User: The target is a domain of human SWI/SNF-related matrix-associated actin-dependent regulator of chromatin subfamily D member 2, its SWIB/MDM2 domain.

Target sequence: HQPPQYKLDPRLARLLGVHTQTRAAIMQALWLYIKHNQLQDGHEREYINCNRYFRQIFSCGRLRFSEIPMKLAGLLQH

Starting antibody Fv: VH: QVQLVQSGAEVKKPGASVKVSCKASGYIFELHDINWMRQAPGQGLEWMGWIDPFNGKTKYADKFQGRVTFTLDTSISTAYMELSRLRSDDTAVYYCARADIALGMALAYWGQGTLVTVSS VL: DVVMTQSPLSLPVTLGQPASISCRSSQSLVYSDGFSFLHWYLQKPGQSPQLLIYKASNRFSGVPDRFSGSGSGTDFTLKISRVEAEDVGVYYCMQNRHSPYTFGQGTKLEIK

This is the structural model for those sequences.
């Protein structure tokens, strides 16, 4: 009854301050990071404007929050 | 459980102001936009705007510009909508709702509504 | 402003039969990444609206699978495969692709 845990890519682990976690916890932590660093777009509210670290980790300048689960696939080890 | 509880019904005269509260519980208040809508009796829904409780940023529908103000008291997880210079056609049920970014900012959770009646 | 036009505005339906509601927008609701920012809500008598479908075709948590959404761009459809008594109310489509966010006029579903 426990959700699977994943080992995070080192860059993502450093950014979020955790080394292993469930997908749900990783998504929550990413959302907190987005809010604290003011990455949510001020007009198109569903969009994230990547800072330097997000750009390095996700390889894009801008993304929707809903794209993050797919992009995480290459950043997690089961 | 995510819950939005609004203040009670109000009766106002034309020219007055009304302030409706929306108290949030069951989630971290600062992390999700609050949207405001209204519904005149027997009519459809009309969007009034949103507020981001994290930073206080607002967007108002142009129709309400100059008459509506969204404010916050984050210490009690509460959003407020104030509508000034009321007219009889402002009679409506006013709703707050939380937008969810994982749902394309759809309005997943709604308050129970607050009837505001403007009559002379 | 984006005009959202629903059809029909009144929908009497026999219990257990299918129902279909159309929503058309005056501007495309698709962003460059292909998602349509169109959502469906149900307002049961005396209640607040409740979310049924988000991003055109995704059922919100707890919504029965007899509800389905389809469409893209400007033309959208909500379908109920077998109408039940609890489905009575007014259905609204809503777009949040363009400011101001706008709702359709509503479709009142009744059991005949």

All structures and binding outcomes here are computer predictions, not measurements.

The first trial makes HC Leu31 to Ile, HC Phe54 to His, HC Ala102 to Leu and LC Phe37 to Tyr, numbering sequentially along the heavy (HC) and light (LC) chains. What happens?

Expert: The predicted effect is slightly positive, and this becomes the running best. HC His54 keeps the packing against target Lys35 and His36 and adds a hydrogen bond to the Lys35 backbone. HC Leu102 reaches target Trp31 and Pro69, where alanine only grazed Phe65. HC Ile31 rests on target Trp31 and Leu32 but loses a backbone hydrogen bond, while LC Tyr37 stays against target Glu46. No single replacement can take the credit.

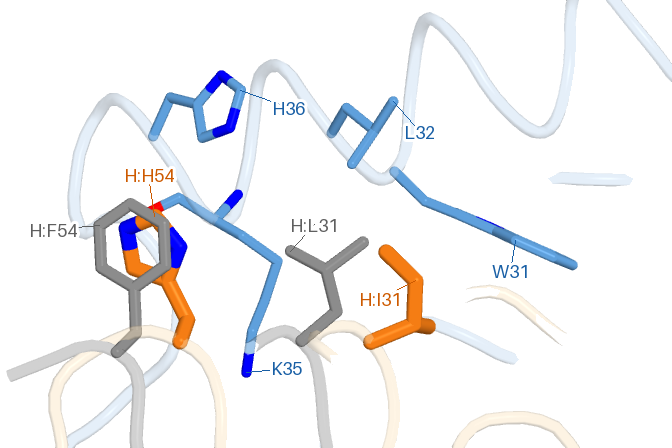
HC Leu31 to Ile and HC Phe54 to His beside target Trp31, Leu32, Lys35 and His36, with old side chains gray, new ones orange and target residues blue. These views use one predicted model apiece and draw its polar contacts as dashes; the discussion ignores those that don't recur across predictions.

User: What about reverting just one, HC His54 to Phe?

Expert: Predicted affinity is much lower, so histidine stays. Phenylalanine still lies against target Lys35 and His36, but its ring cannot hydrogen bond to the Lys35 backbone. That loss may contribute, though the small gain in the first trial suggests that this position's worth depends on the other residues.

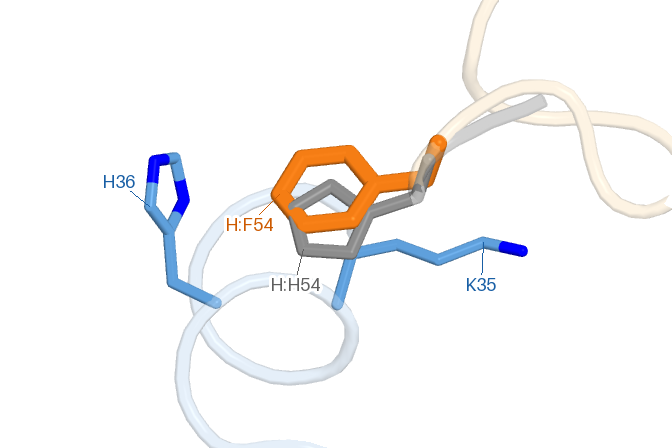
HC His54 to Phe beside target Lys35 and His36.

User: And HC His54 to Glu, HC Ile101 to Pro, LC Tyr31 to Asp and LC Tyr37 to Phe?

Expert: The modelled interaction is about as strong as before, and the running best stands. HC Glu54 lacks the backbone hydrogen bond, while HC Pro101 still meets target Trp31 and Phe65, and LC Phe37 still meets Glu46. LC Asp31 exchanges hydrogen bonds to target Glu44 and Arg62 for one to Tyr47 and a salt bridge with Arg64. Gains and losses may cancel.

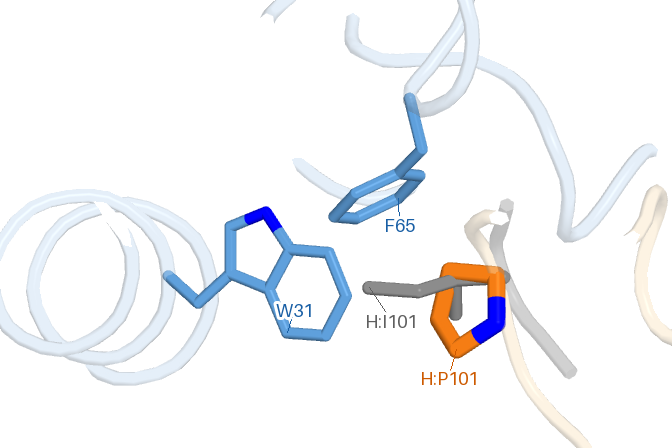
HC Ile101 to Pro beside target Trp31 and Phe65.

User: What does LC Phe35 to Ile do?

Expert: It is predicted to stabilize the complex and is carried forward. In the first LC binding loop, phenylalanine hardly reached target Arg64, whereas isoleucine packs against it. The smaller, branched side chain may fit the arginine's hydrocarbon stem better, even though some packing elsewhere is lost.

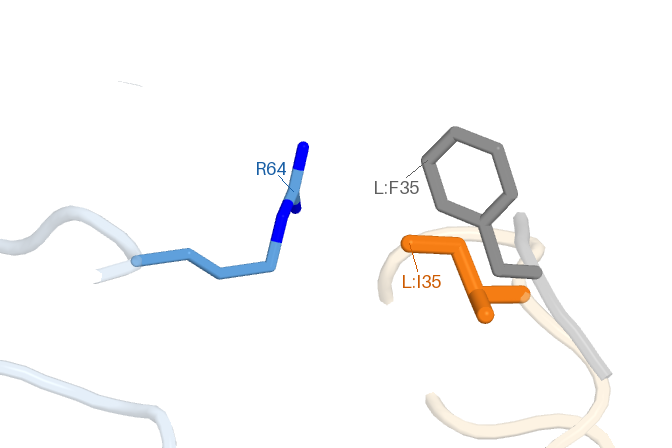
LC Phe35 to Ile beside target Arg64.

User: How do HC Trp50 to Ile, HC Met105 to Val, LC Asp33 to Glu and LC Tyr37 to Val fare?

Expert: The modelled interaction gets weaker, so none is kept. HC Ile50 loses the tryptophan's contact with target Arg45, and HC Val105 and LC Val37 both let go of target Glu46. LC Glu33 retains the salt bridge to target Arg64, but loses Tyr47 and sits near the like charge of Glu67. The smaller side chains plausibly leave Arg45 and Glu46 poorly covered.

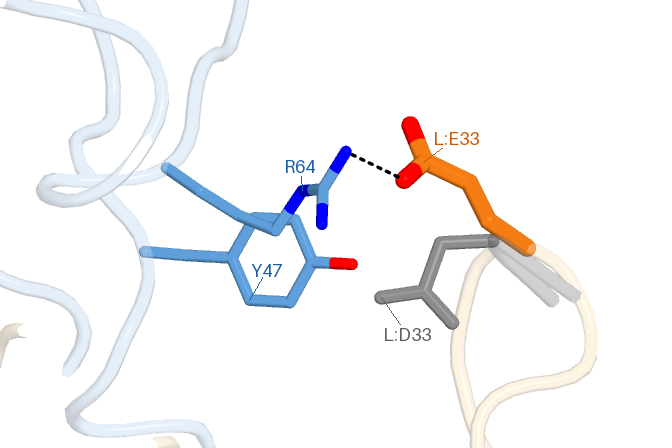
LC Asp33 to Glu beside target Tyr47 and Arg64.

User: What about HC Ile28 to Thr, HC Trp50 to Ser, HC Lys57 to Thr and LC Asp33 to Ser?

Expert: The predicted effect is negative, and the set is dropped. HC Thr28 trades packing on target Gln28 and Leu32 for a hydrogen bond to Gln28. HC Ser50 falls short of target Arg45, and LC Ser33 keeps the bond to target Tyr47 but cannot form a salt bridge with Arg64. HC Lys57 had little contact to lose. Lost packing and charge pairing are the likely costs.

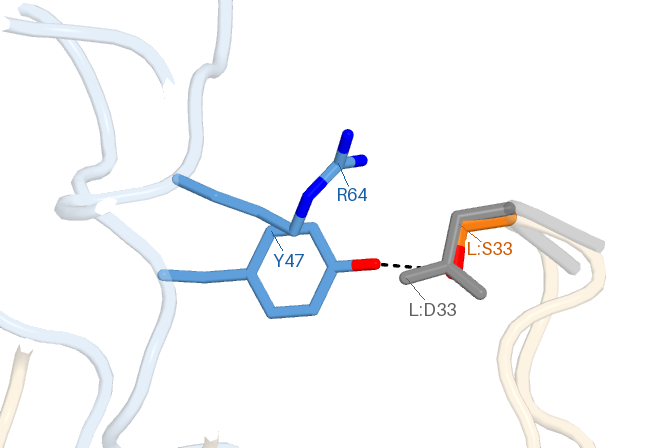
LC Asp33 to Ser beside target Tyr47 and Arg64.

User: And HC Ile101 to Ala alone?

Expert: Predicted affinity is lower, so isoleucine remains. From the third HC binding loop, both residues touch target Trp31 and Phe65. A lone methyl group presumably buries less of those aromatic rings. Elsewhere, LC Tyr37 loses the hydrogen bond it makes to target Glu46 in the running best.

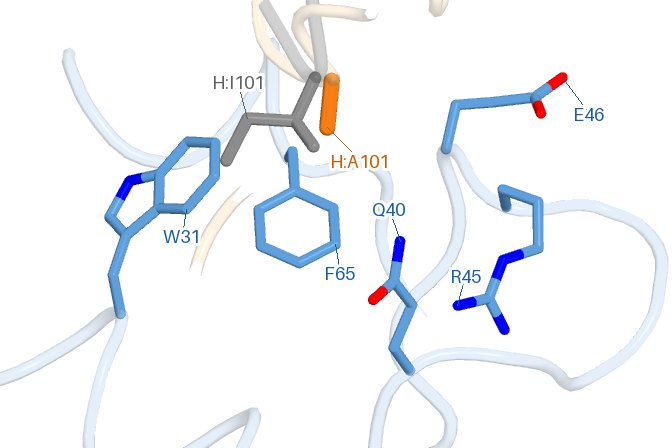
HC Ile101 to Ala among target Trp31, Gln40, Arg45, Glu46 and Phe65.

User: What comes of HC Ile28 to Val, HC His54 to Arg, HC Leu102 to Tyr and LC Tyr31 to Met?

Expert: They are predicted to destabilize the complex greatly and are not kept. HC Val28 only brushes target Gln28 and leaves Leu32. HC Arg54 loses both target His36 and the bond to the Lys35 backbone, and LC Met31 gives up the bond to target Arg62. HC Tyr102 adds a hydrogen bond to target Trp31, which apparently does not compensate.

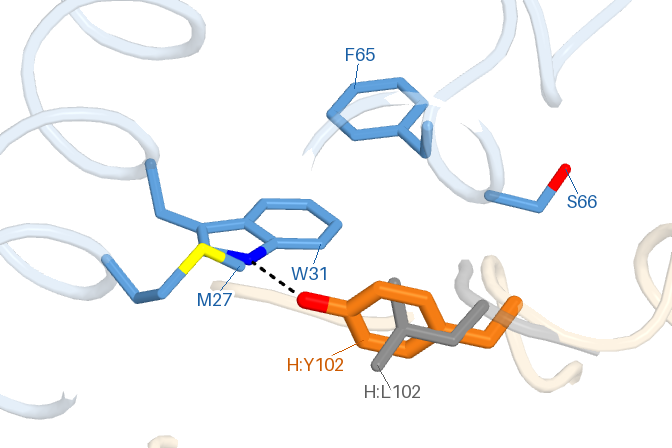
HC Leu102 to Tyr among target Met27, Trp31, Phe65 and Ser66.

User: How about HC Lys57 to Gln, HC Met105 to Tyr, LC Tyr37 to Ile and LC Arg97 to Asn?

Expert: The modelled interaction gets much weaker, leaving the running best in place. LC Asn97 loses the salt bridge to target Glu44, and LC Ile37 no longer reaches Glu46. HC Tyr105 bonds to target Gln40 instead of lying across Arg45 and Glu46, while HC Gln57 stays marginal. Together, the replacements seem to release the charged target loop from Glu44 to Glu46.

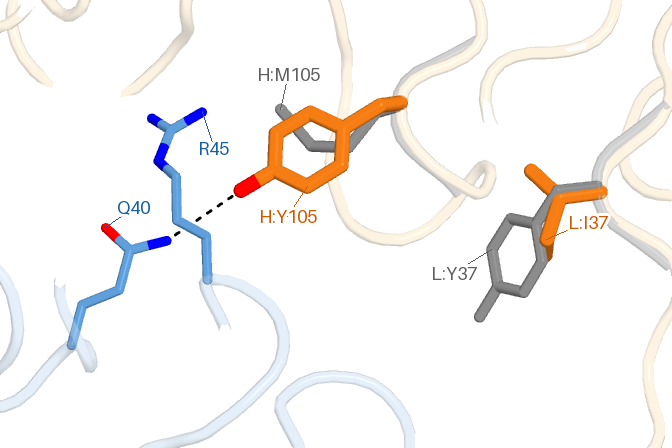
HC Met105 to Tyr and LC Tyr37 to Ile near target Gln40 and Arg45, with the old binder laid onto the new pose.

User: What does LC Tyr37 to Phe do by itself?

Expert: Predicted affinity is essentially unchanged, and tyrosine is retained. Phenylalanine loses the hydrogen bond to target Glu46 but still packs against that residue, which suggests that the hydroxyl adds little.

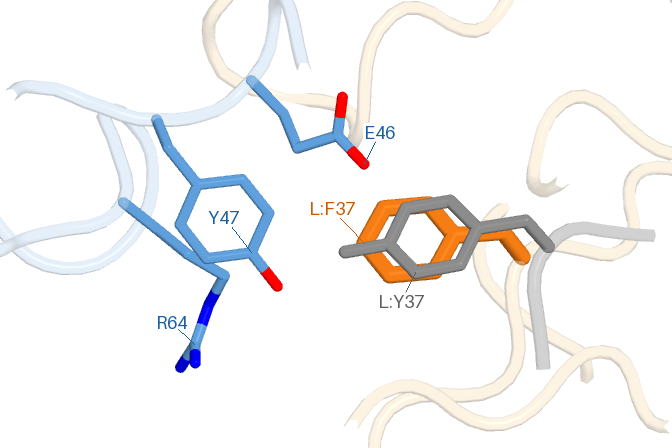
LC Tyr37 to Phe beside target Glu46, Tyr47 and Arg64.

User: And HC Ile101 to Asp?

Expert: The predicted effect is strongly negative, so it is discarded. Aspartate still touches target Trp31 and Phe65 and even hydrogen bonds to Trp31. Burying a charge against these rings probably costs more in lost hydration than that bond returns. LC Tyr37 and LC Lys55 also lose their polar links to target Glu46.

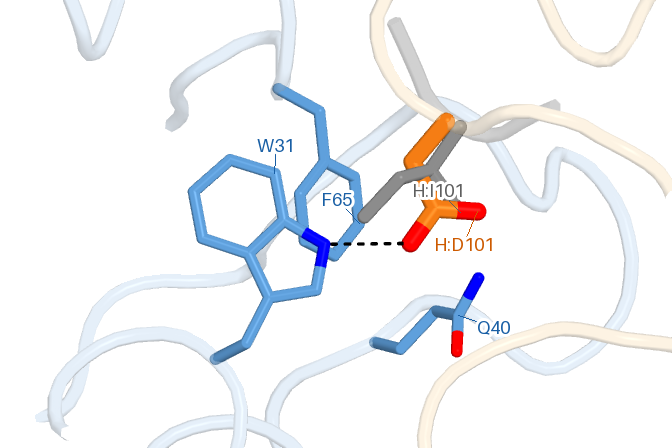
HC Ile101 to Asp beside target Trp31, Gln40 and Phe65.

User: What happens with HC Ile31 to Asn, HC Leu102 to Ser, HC Met105 to Phe and LC Tyr37 to Phe?

Expert: Predicted affinity is far lower, and the running best holds. The antibody cannot be placed reliably, so there are no new contacts to explain the result. HC Ile31 and HC Leu102 both lay against target Trp31, and making them polar may undermine that hydrophobic patch.

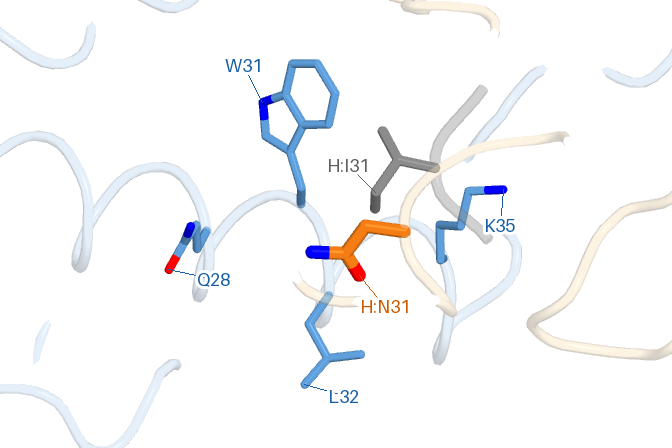
HC Ile31 to Asn with target Gln28, Trp31, Leu32 and Lys35.

User: And HC His54 to Leu, HC Met105 to Phe, LC Asp33 to Asn and LC Ile35 to Phe?

Expert: This set is predicted to destabilize the complex severely and is left behind. HC Leu54 loses target His36 and the bond to the Lys35 backbone. Neutral LC Asn33 gives up the salt bridge to target Arg64 and the bond to Tyr47, and LC Phe35 comes away from Arg64. HC Phe105 preserves methionine's contacts, so the other replacements look likelier causes.

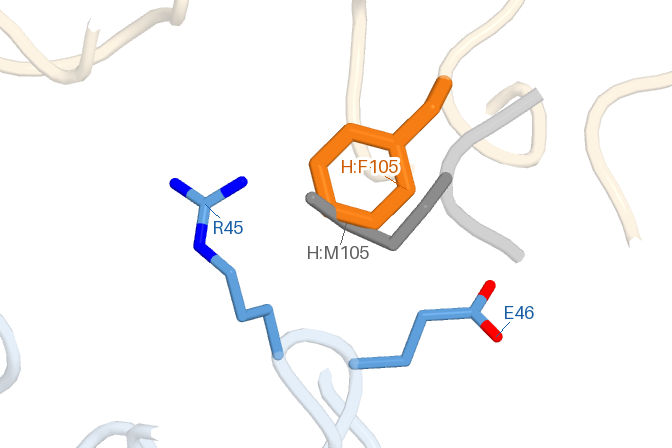
HC Met105 to Phe beside target Arg45 and Glu46.

User: What about HC Ile28 to Tyr, HC Trp50 to Tyr, HC His54 to Thr and HC Ile101 to Trp?

Expert: The modelled interaction gets far weaker, so nothing carries forward. No dependable binding arrangement emerges, leaving the cause uncertain. Tryptophan may be too bulky where HC Ile101 met target Trp31 and Phe65, but the other replacements also alter residues that touched the target.

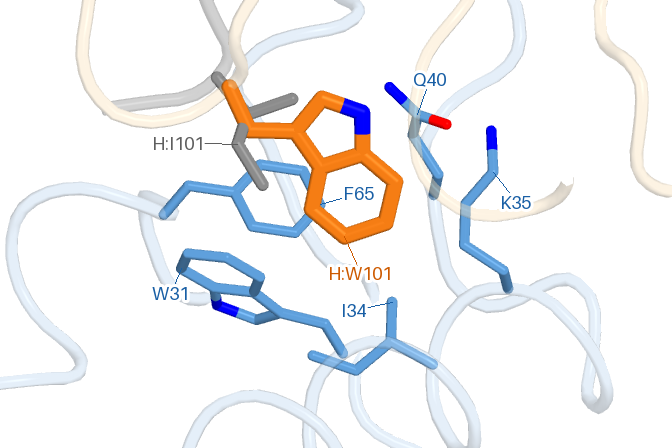
HC Ile101 to Trp with target Trp31, Ile34, Lys35, Gln40 and Phe65.

User: How does LC Tyr31 to Asp fare alone?

Expert: Predicted affinity is higher, making this the running best. Tyrosine lay against target Glu44 and Tyr47 and bonded to Arg62, whereas aspartate just hydrogen bonds to Tyr47. These sparser contacts do not readily explain the gain. The same replacement may have offset losses in the third trial.

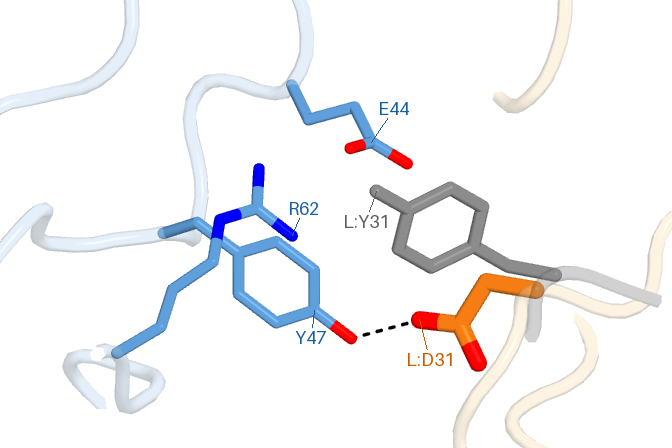
LC Tyr31 to Asp beside target Glu44, Tyr47 and Arg62.

User: What follows from HC Trp50 to Asp, HC Ile101 to His, HC Met105 to Trp and LC Asp33 to Met?

Expert: A large negative effect is predicted, and all four are dropped. HC Asp50 loses target Arg45 despite its complementary charge, and LC Met33 has only packing in place of polar bonds to target Tyr47 and Arg64. HC His101 sets a more polar ring against target Trp31 and Phe65. HC Trp105 extends to target Gln40 and Phe65, but the broader contact does not rescue the set.

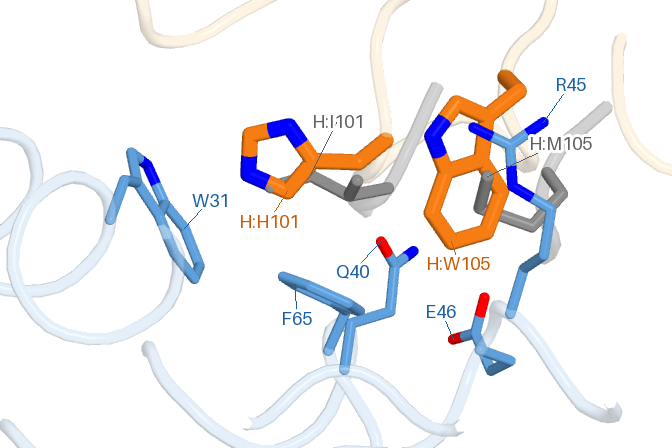
HC Met105 to Trp and HC Ile101 to His among target Trp31, Gln40, Arg45, Glu46 and Phe65.

User: And HC Ile101 to Tyr?

Expert: The modelled interaction gets much weaker, so isoleucine stays. Tyrosine keeps target Phe65 and hydrogen bonds to Lys35 and Gln40, but leaves Trp31. LC Asp33 also loses its bond to target Tyr47, and LC Ile35 parts from Arg64. The larger ring may shift the antibody out of its close fit.

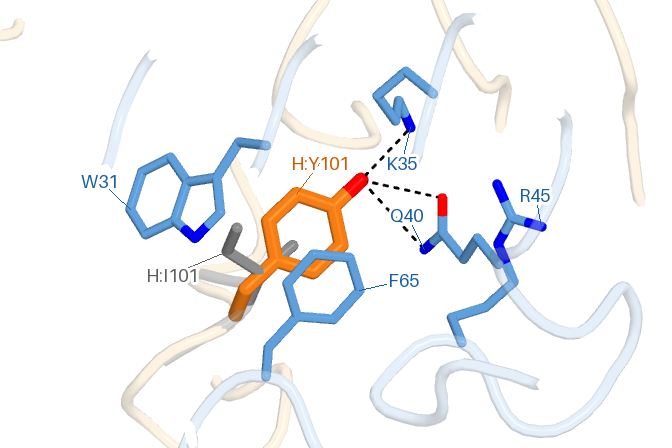
HC Ile101 to Tyr among target Trp31, Lys35, Gln40, Arg45 and Phe65.

User: Which design is best overall, and what does this target want from a binder?

Expert: The best is the design from the trial of LC Tyr31 to Asp alone, with predicted affinity far higher than at the start. It carries HC Ile31, HC His54, HC Leu102, LC Asp31, LC Ile35 and LC Tyr37.

Its sequence: VH: QVQLVQSGAEVKKPGASVKVSCKASGYIFEIHDINWMRQAPGQGLEWMGWIDPHNGKTKYADKFQGRVTFTLDTSISTAYMELSRLRSDDTAVYYCARADILLGMALAYWGQGTLVTVSS VL: DVVMTQSPLSLPVTLGQPASISCRSSQSLVDSDGISYLHWYLQKPGQSPQLLIYKASNRFSGVPDRFSGSGSGTDFTLKISRVEAEDVGVYYCMQNRHSPYTFGQGTKLEIK

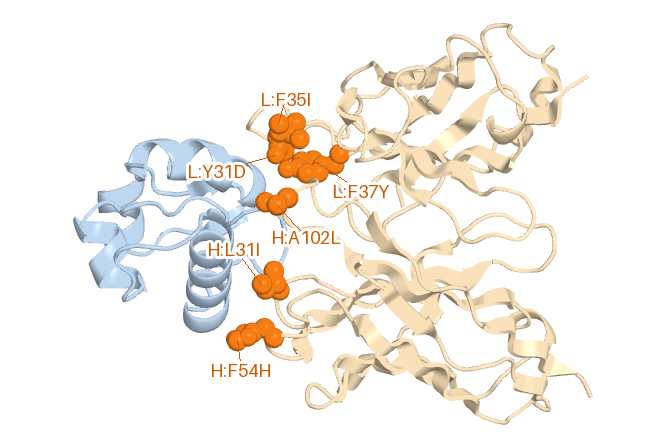
The whole final complex, with the target pale blue, the binder pale orange and side chains that differ from the start as orange spheres.

Against the target's helices, the predictions favor aliphatic side chains: HC Ile28, HC Ile31, HC Ile101 and HC Leu102 cover the patch formed by target Trp31, Leu32, Phe65 and Pro69. The evidence is clearest at HC position 101, which seems to need a medium-sized nonpolar residue. Nearby, they favor HC His54, which both packs and hydrogen bonds to the target Lys35 backbone.

Around the target's charged residues, they favor packing combined with opposite charges. HC Trp50, HC Met105 and an aromatic ring at LC position 37 cover target Arg45 and Glu46. HC Asp33 and HC Asp52 pair with target Arg45, LC Arg97 with Glu44, LC Lys55 with Glu46 and LC Asp33 with Arg64, though no trial isolates these pairs. Single replacements do support LC Ile35 against target Arg64 and LC Asp31 beside target Tyr47.

The predictions disfavor tiny, charged or bulky aromatic residues at HC position 101, phenylalanine at HC position 54, and combinations that strip packing or salt bridges from target Glu44, Arg45, Glu46 and Arg64.